Reading the interface between a minibinder and a DUF2293 protein

The target is a DUF2293 domain-containing protein from Salinarimonadaceae: MADMATRKTGKAQRIRAAGAPAASAGGRRERLDEALDHLAPRLPRFEREAIIDHALDSPGLSTADPGNAAWLAMVAYIRHVFTDYDALLADGFDQDAARFFVIDEINDYLAEWGARRRVEGSE

The starting design is a helical minibinder of 64 residues: MEKLRRFAEFLLRKVASSEPKAAHSILEQLDRMAGDNPELIRFAEEWLRENGIDPEEVARRAAQ

Here is the predicted structure of the unmutated complex.
Amino acid sequence: MADMATRKTGKAQRIRAAGAPAASAGGRRERLDEALDHLAPRLPRFEREAIIDHALDSPGLSTADPGNAAWLAMVAYIRHVFTDYDALLADGFDQDAARFFVIDEINDYLAEWGARRRVEGSE
Amino acid sequence: MEKLRRFAEFLLRKVASSEPKAAHSILEQLDRMAGDNPELIRFAEEWLRENGIDPEEVARRAAQ
């Protein structure tokens, strides 16, 4: 039952690089997840995972500050998934017109997800 | 209705500040967006008249 008490005390452990970069492989996902907890406390789990995947896969977001990347990824997710933004672009409206049309819808989703921050202007 | 009026005004302001080809394209999109909505059509026509913009003249210049 209790096999957990066995602890390795080998001298080689102190010599191992204590700052091994193991966290670099998974640490960014964790930081994005933490940022979304602060930005949108009621963000549903499915959307959370999709937003994090976008932030990790997007070239412009994958190297950005995790807090900024999380915000921008969440806004982009709402815009493309829950609004007519892409349909407006397909109809020939330029980006600023399409963004203007959907901004209130984006902010409604942010509010529902508990975000205090809003998209402003032509963001 | 209020959202569509604000959107129409946004597009109309872009017409006023655009080259003829771009202005014509925006007018075509505005016309498609307004459809058969009489309130939006009347709003757009009045706005264009008040701002000295003739859609047929824009179309002619765009064709040059």

The site runs from Asp91 to Glu105 of the target. It combines a nonpolar patch, made of Phe93, Ala97, Phe100 and Phe101, with the acidic Asp91, Asp94, Asp96, Asp104 and Glu105. Gly92 through Asp94 lie in a loop, and the rest sit in helices.

All structures and outcomes here come from computation, not measurement. Each step makes changes to the template, the best binder so far, which is replaced only when a variant ranks higher. Residues belong to the binder unless identified as the target's.

Step 1. Does changing phenylalanine 7 to arginine and glutamine 29 to tyrosine lose or gain predicted affinity?

Prediction: It loses a great deal. In the template, Phe7 on helix 1 rests against target Phe93, Ala97 and Phe101, while Gln29 on helix 2 meets target Phe93. The variant cannot be placed reliably, and this step alone cannot separate the effects of its changes.

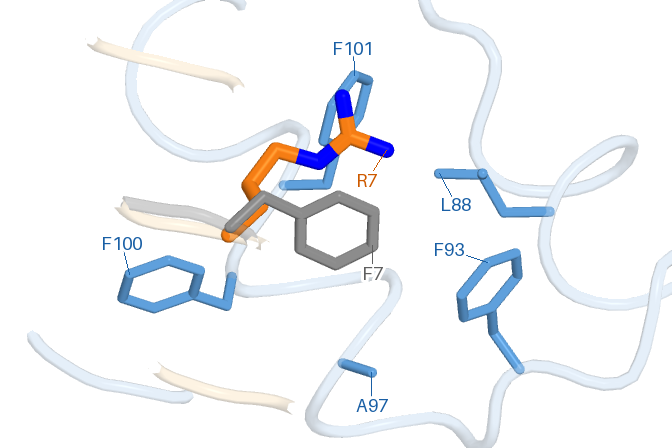
Phenylalanine 7 (gray) to arginine (orange), overlaid on the template's pose, with target Phe93, Ala97 and Phe101 in blue. Each close-up shows one of several predicted models, with close polar atoms joined by dashes; the text goes by what most predictions agree on, which may be fewer bonds.

Step 2. Is it true that leucine 11 to methionine with arginine 32 to glutamate would leave modelled binding unaffected?

Prediction: No, binding would drop. Leu11 only grazes target Phe93 and Ala97, as Arg32 does target Asp91. Glutamate may be repelled by that aspartate, but the variant's position is too uncertain to tell.

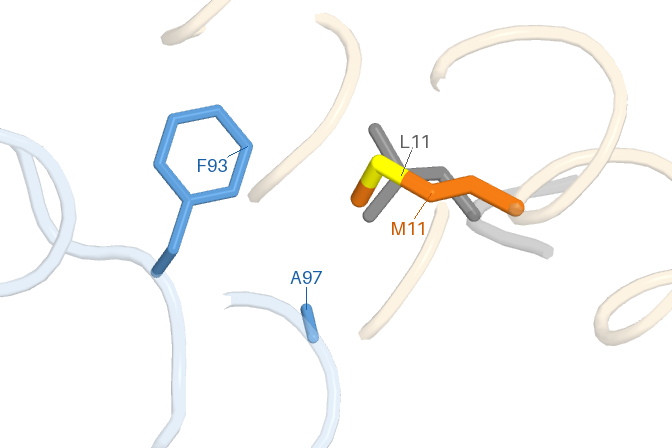
Leucine 11 to methionine, beside target Phe93 and Ala97.

Step 3. What is the expected outcome of changing phenylalanine 7 to isoleucine?

Prediction: Binding is likely much impaired. No dependable arrangement replaces the ring's packing against target Phe93, Ala97 and Phe101. Isoleucine is also nonpolar, but it is shorter and branches near the backbone, so it probably fits this surface poorly.

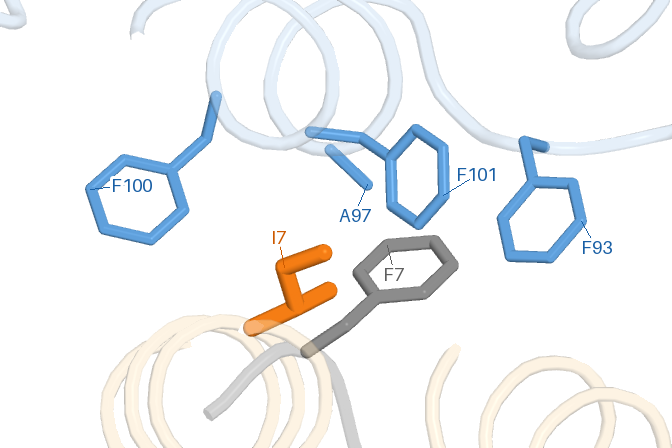
Phenylalanine 7 to isoleucine, with target Phe93, Ala97, Phe100 and Phe101.

Step 4. Which is predicted to bind more strongly, the template or the phenylalanine 7 to methionine variant?

Prediction: The template. The loss is smaller than with isoleucine, perhaps because flexible methionine can cover more of the patch the ring occupied. Its own contacts remain unresolved.

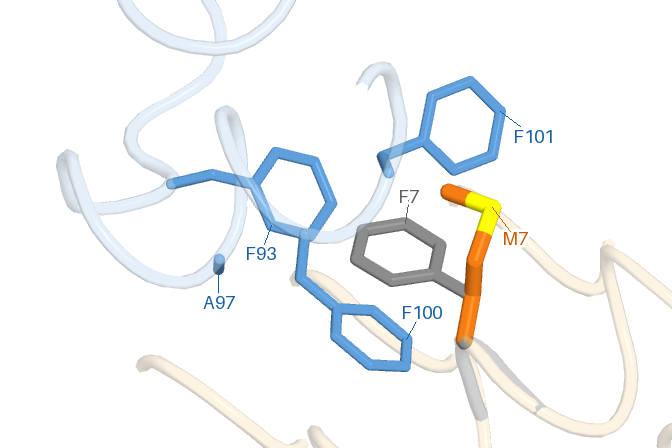
Phenylalanine 7 to methionine, overlaid on the template's pose near target Phe93, Ala97 and Phe101.

Step 5. Should arginine 6 to asparagine with phenylalanine 10 to valine be considered a downgrade?

Prediction: Yes, a large one. On helix 1, Arg6 forms a salt bridge with target Asp104, and Phe10 lies across target Asp96, Ala97 and Phe100. The variant gives up both the charge and the ring and finds no clear placement; either loss could matter.

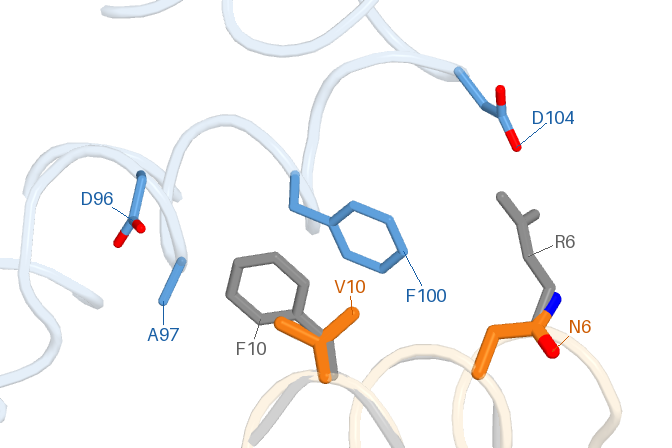
Arginine 6 to asparagine and phenylalanine 10 to valine, overlaid on the template's pose near target Asp96, Phe100 and Asp104.

Step 6. How would you describe the expected impact of leucine 12 to tyrosine with glutamine 29 to tyrosine?

Prediction: Strongly negative, most likely. Leu12 has no lasting contact with the target, whereas Gln29 touches target Phe93. The new contacts are unclear, but Tyr29 also appears in step 1, which raises the suspicion that it is too bulky beside the target's loop.

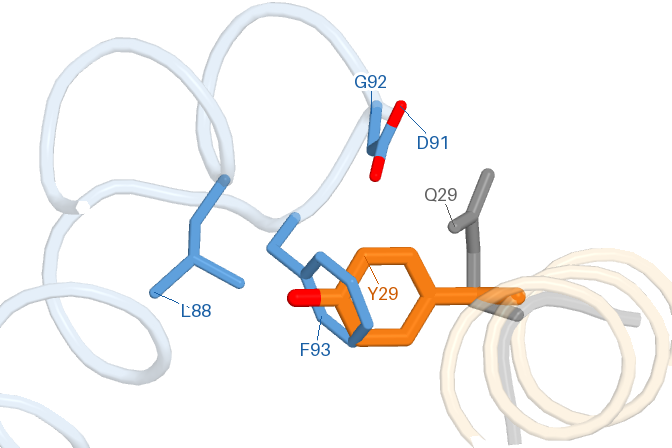
Glutamine 29 to tyrosine, overlaid on the template's pose near target Asp91, Gly92 and Phe93.

Step 7. Does changing phenylalanine 7 to tryptophan lose or gain computed affinity?

Prediction: It loses affinity. The larger ring yields no convincing fit against target Phe93, Ala97 and Phe101, where phenylalanine sat. Being aromatic is apparently not enough here.

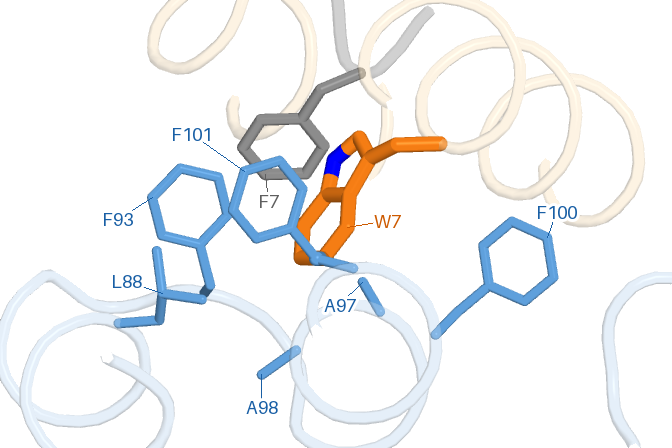
Phenylalanine 7 to tryptophan, with target Phe93, Ala97, Phe100 and Phe101.

Step 8. Would phenylalanine 7 to arginine, on its own, leave modelled binding unaffected?

Prediction: No, binding would rise, and this variant becomes the template. Arg7 gives up the ring's contacts with target Phe93 and Ala97 but still lies against target Phe101, adding a hydrogen bond to that residue's backbone and a salt bridge to target Glu105. Leu11 and Met33 now meet target Phe101, while Lys3 stops packing there.

Arginine probably suits this spot because its stem can cover a ring while its tip reaches polar partners. The result also points to Tyr29, at least alongside Arg7, as the problem in step 1.

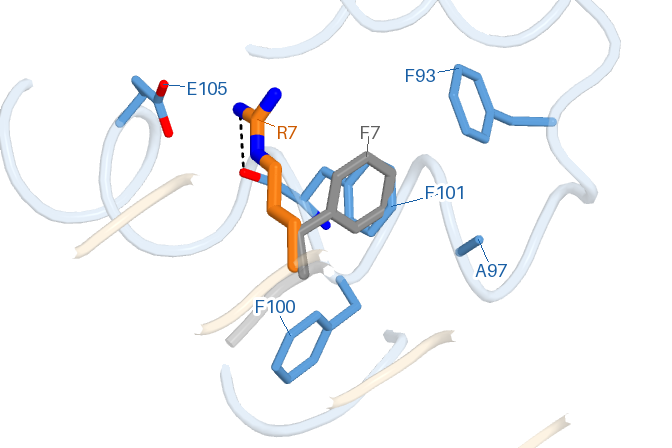
Phenylalanine 7 to arginine, with target Phe93, Ala97, Phe101 and Glu105.

Step 9. What outcome is expected from arginine 7 to isoleucine with arginine 32 to asparagine?

Prediction: Binding is likely much impaired. Isoleucine cannot reproduce Arg7's polar contacts, and asparagine may be too short to keep Arg32's hydrogen bond to the backbone of target Asp91. No reliable complex emerges, though step 3 makes isoleucine a plausible contributor.

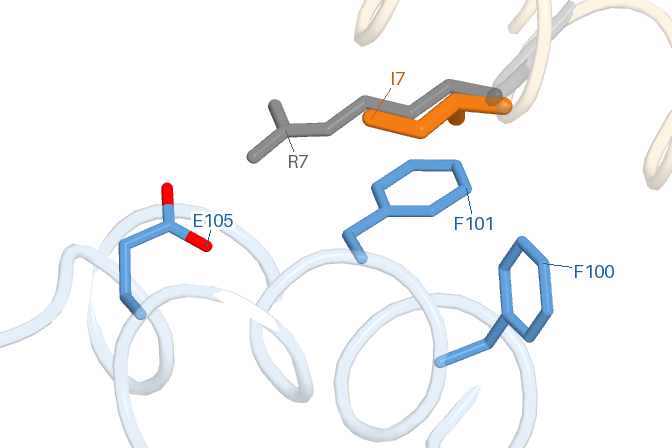
Arginine 7 to isoleucine, overlaid on the template's pose near target Phe101 and Glu105.

Step 10. How does arginine 6 to valine with phenylalanine 10 to methionine rank against the template?

Prediction: The template binds far more strongly. As in step 5, the changes remove the charge paired with target Asp104 and the ring covering target Asp96, Ala97 and Phe100. The binder's position is again uncertain, and nonpolar replacements evidently do not make up for the pair.

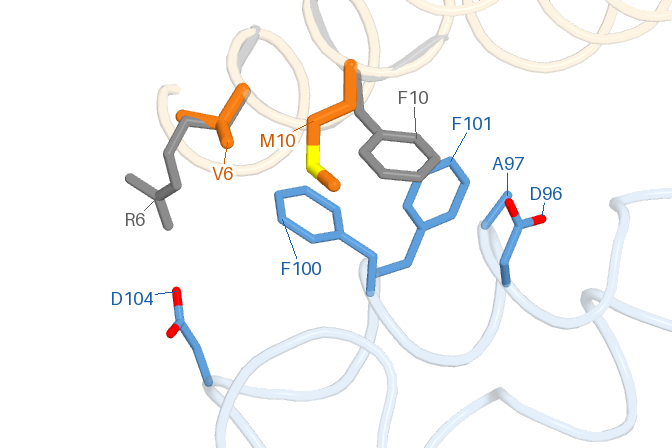
Arginine 6 to valine and phenylalanine 10 to methionine, overlaid on the template's pose near target Asp96, Phe100 and Asp104.

Step 11. Is lysine 3 to arginine with arginine 7 to valine a downgrade?

Prediction: Yes, a severe one. Lys3 and Arg7 both pair with target Glu105 in the template, and the variant has no well-defined contacts. Position 3 keeps its charge, so suspicion falls mainly on valine, which is branched and nonpolar like isoleucine.

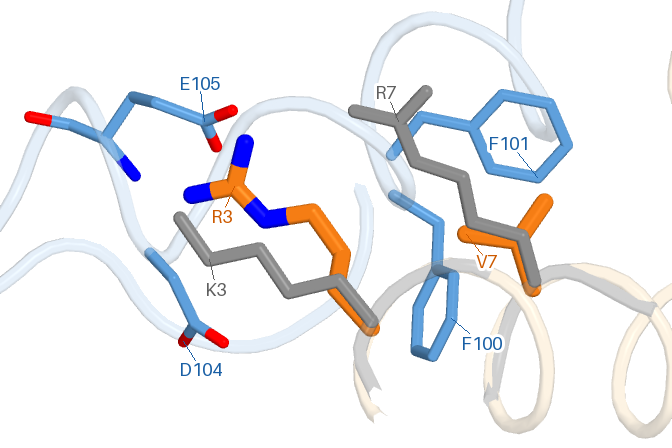
Lysine 3 to arginine and arginine 7 to valine, overlaid on the template's pose near target Phe101, Asp104 and Glu105.

Step 12. What impact would you expect from isoleucine 26 to tyrosine with isoleucine 41 to arginine?

Prediction: Positive, most likely, and both changes enter the template. On helix 2, Ile26 scarcely reaches target Asp94, whereas Tyr26 leans on it and forms a hydrogen bond. Arg32 gains packing against target Asp91 and Phe93, although target Asp94 loses a salt bridge from Lys14 and a hydrogen bond from Gln29. Position 41, on helix 3, makes no persistent target contact before or after. Tyrosine offers the more direct explanation, but its effect is not isolated.

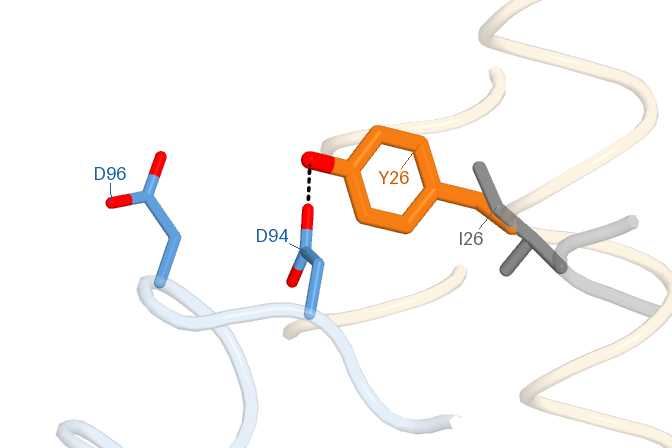
Isoleucine 26 to tyrosine, beside target Asp94 and Asp96.

Step 13. Does changing arginine 7 to asparagine lose or gain predicted affinity?

Prediction: Neither, so Arg7 stays. In this template, Arg7 packs against target Phe101 and hydrogen-bonds to its backbone, without the earlier salt bridge. Asn7 keeps only the packing, and Arg6 gains contact with target Phe100. Neither the charge nor the hydrogen bond seems essential now. The contacts do not explain why asparagine is tolerated when several nonpolar residues fare poorly in earlier templates.

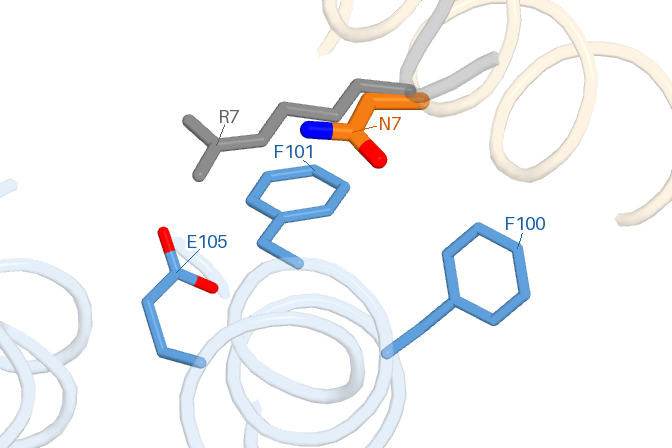
Arginine 7 to asparagine, with target Phe100, Phe101 and Glu105.

Step 14. Is modelled binding unaffected by phenylalanine 10 to tyrosine with glutamine 29 to glutamate?

Prediction: No, it would drop sharply. Phe10 covers target Asp96, Ala97 and Phe100, while Gln29 meets target Phe93 and hydrogen-bonds to the backbone of target Asp94. An added hydroxyl may crowd the first spot, and a negative charge may be repelled at the second. Without a trustworthy placement, both remain conjectures.

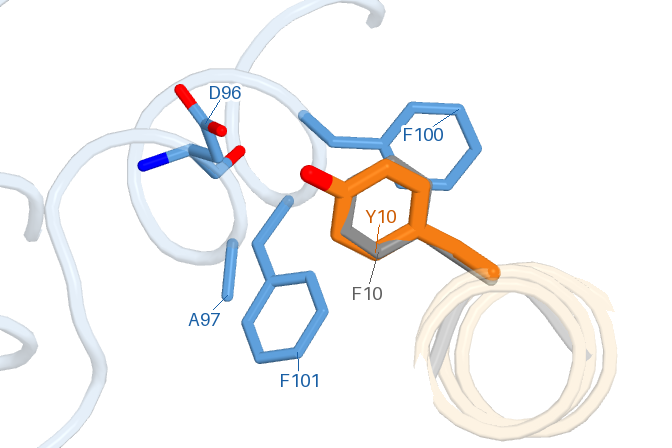
Phenylalanine 10 to tyrosine, overlaid on the template's pose near target Asp96, Ala97 and Phe100.

Step 15. What is the expected outcome of glutamate 2 to arginine with arginine 6 to glutamate?

Prediction: Binding is likely comparable, and the template stays. Position 2 has no steady partner on the target either way. Glu6 replaces the salt bridge to target Asp104 with a nearby like charge, and Met33 loses contact with target Phe101. That bridge appears dispensable, although Arg2 may compensate by preserving the net charge. Losing Phe10 thus becomes the likelier cause of the drops in steps 5 and 10.

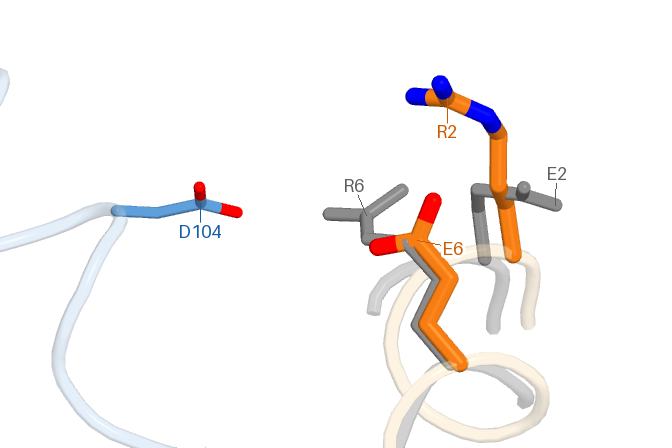
Glutamate 2 to arginine and arginine 6 to glutamate, with target Asp104.

Step 16. How does tyrosine 26 to lysine with methionine 33 to leucine rank against the template?

Prediction: The variant appears stronger and becomes the template. Lys26 trades tyrosine's hydrogen bond and packing at target Asp94 for salt bridges with target Asp94 and Asp96. Leu33 keeps methionine's contact with target Phe93 but not with target Phe101. Gln29 regains a hydrogen bond to target Asp94, and Arg32 adds packing against target Gly92. A positive charge beside neighbouring aspartates plausibly helps, though leucine may share the credit.

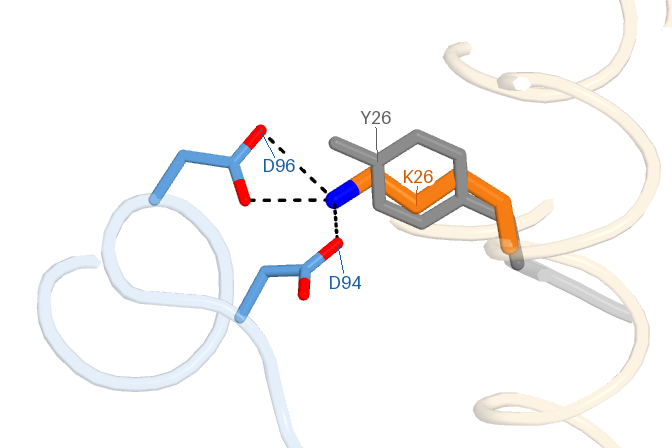
Tyrosine 26 to lysine, beside target Asp94 and Asp96.

Step 17. Should glutamine 29 to valine with leucine 33 to methionine count as a downgrade?

Prediction: Yes, a large one. Gln29 lies against target Phe93 and Asp94 and hydrogen-bonds to the latter's backbone and side chain; Leu33 also touches target Phe93. The variant has no settled position. Since earlier templates accommodate Met33, the likelier cause is valine, whose side chain cannot form those bonds.

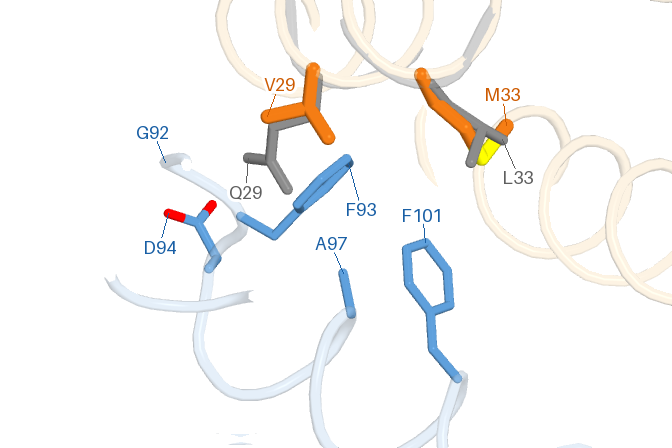
Glutamine 29 to valine and leucine 33 to methionine, overlaid on the template's pose near target Phe93, Asp94 and Phe101.

The best design is the variant from step 16, which carries Arg7, Lys26, Leu33 and Arg41. Its interface is modelled with confidence, and it is predicted to bind far better than the start: MEKLRRRAEFLLRKVASSEPKAAHSKLEQLDRLAGDNPELRRFAEEWLRENGIDPEEVARRAAQ

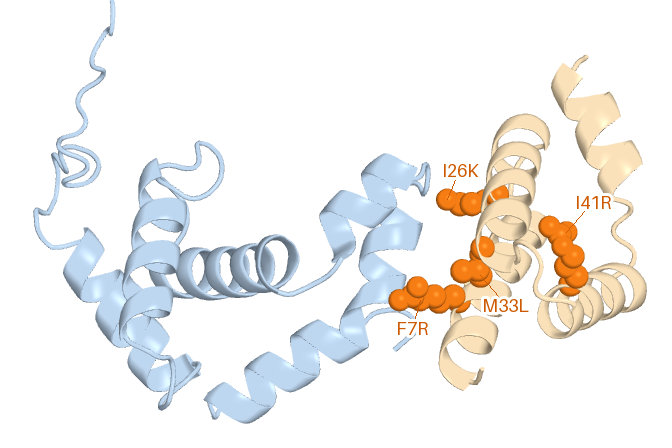
The final complex, with the target pale blue, the binder pale orange and side chains that differ from the start as orange spheres.

The predictions favor a binder that covers the target's phenylalanines and offers polar or positive groups to the acids around them. On helix 1, that means Phe10 over target Ala97 and Phe100, with Leu11 and Arg7 against target Phe101. Asparagine serves about as well at position 7 in the template where it is tried, and the Arg6 salt bridge seems to matter little.

On helix 2, they favor a positive Lys26 beside target Asp94 and Asp96, a hydrogen-bonding Gln29 at the target's loop, a long Arg32 along target Asp91 through Phe93, and a nonpolar Leu33 against target Phe93.

They disfavor isoleucine, methionine and tryptophan at position 7, and probably valine too. Replacing Phe10, Gln29 or Arg32 also looks risky, though that evidence comes entirely from paired changes.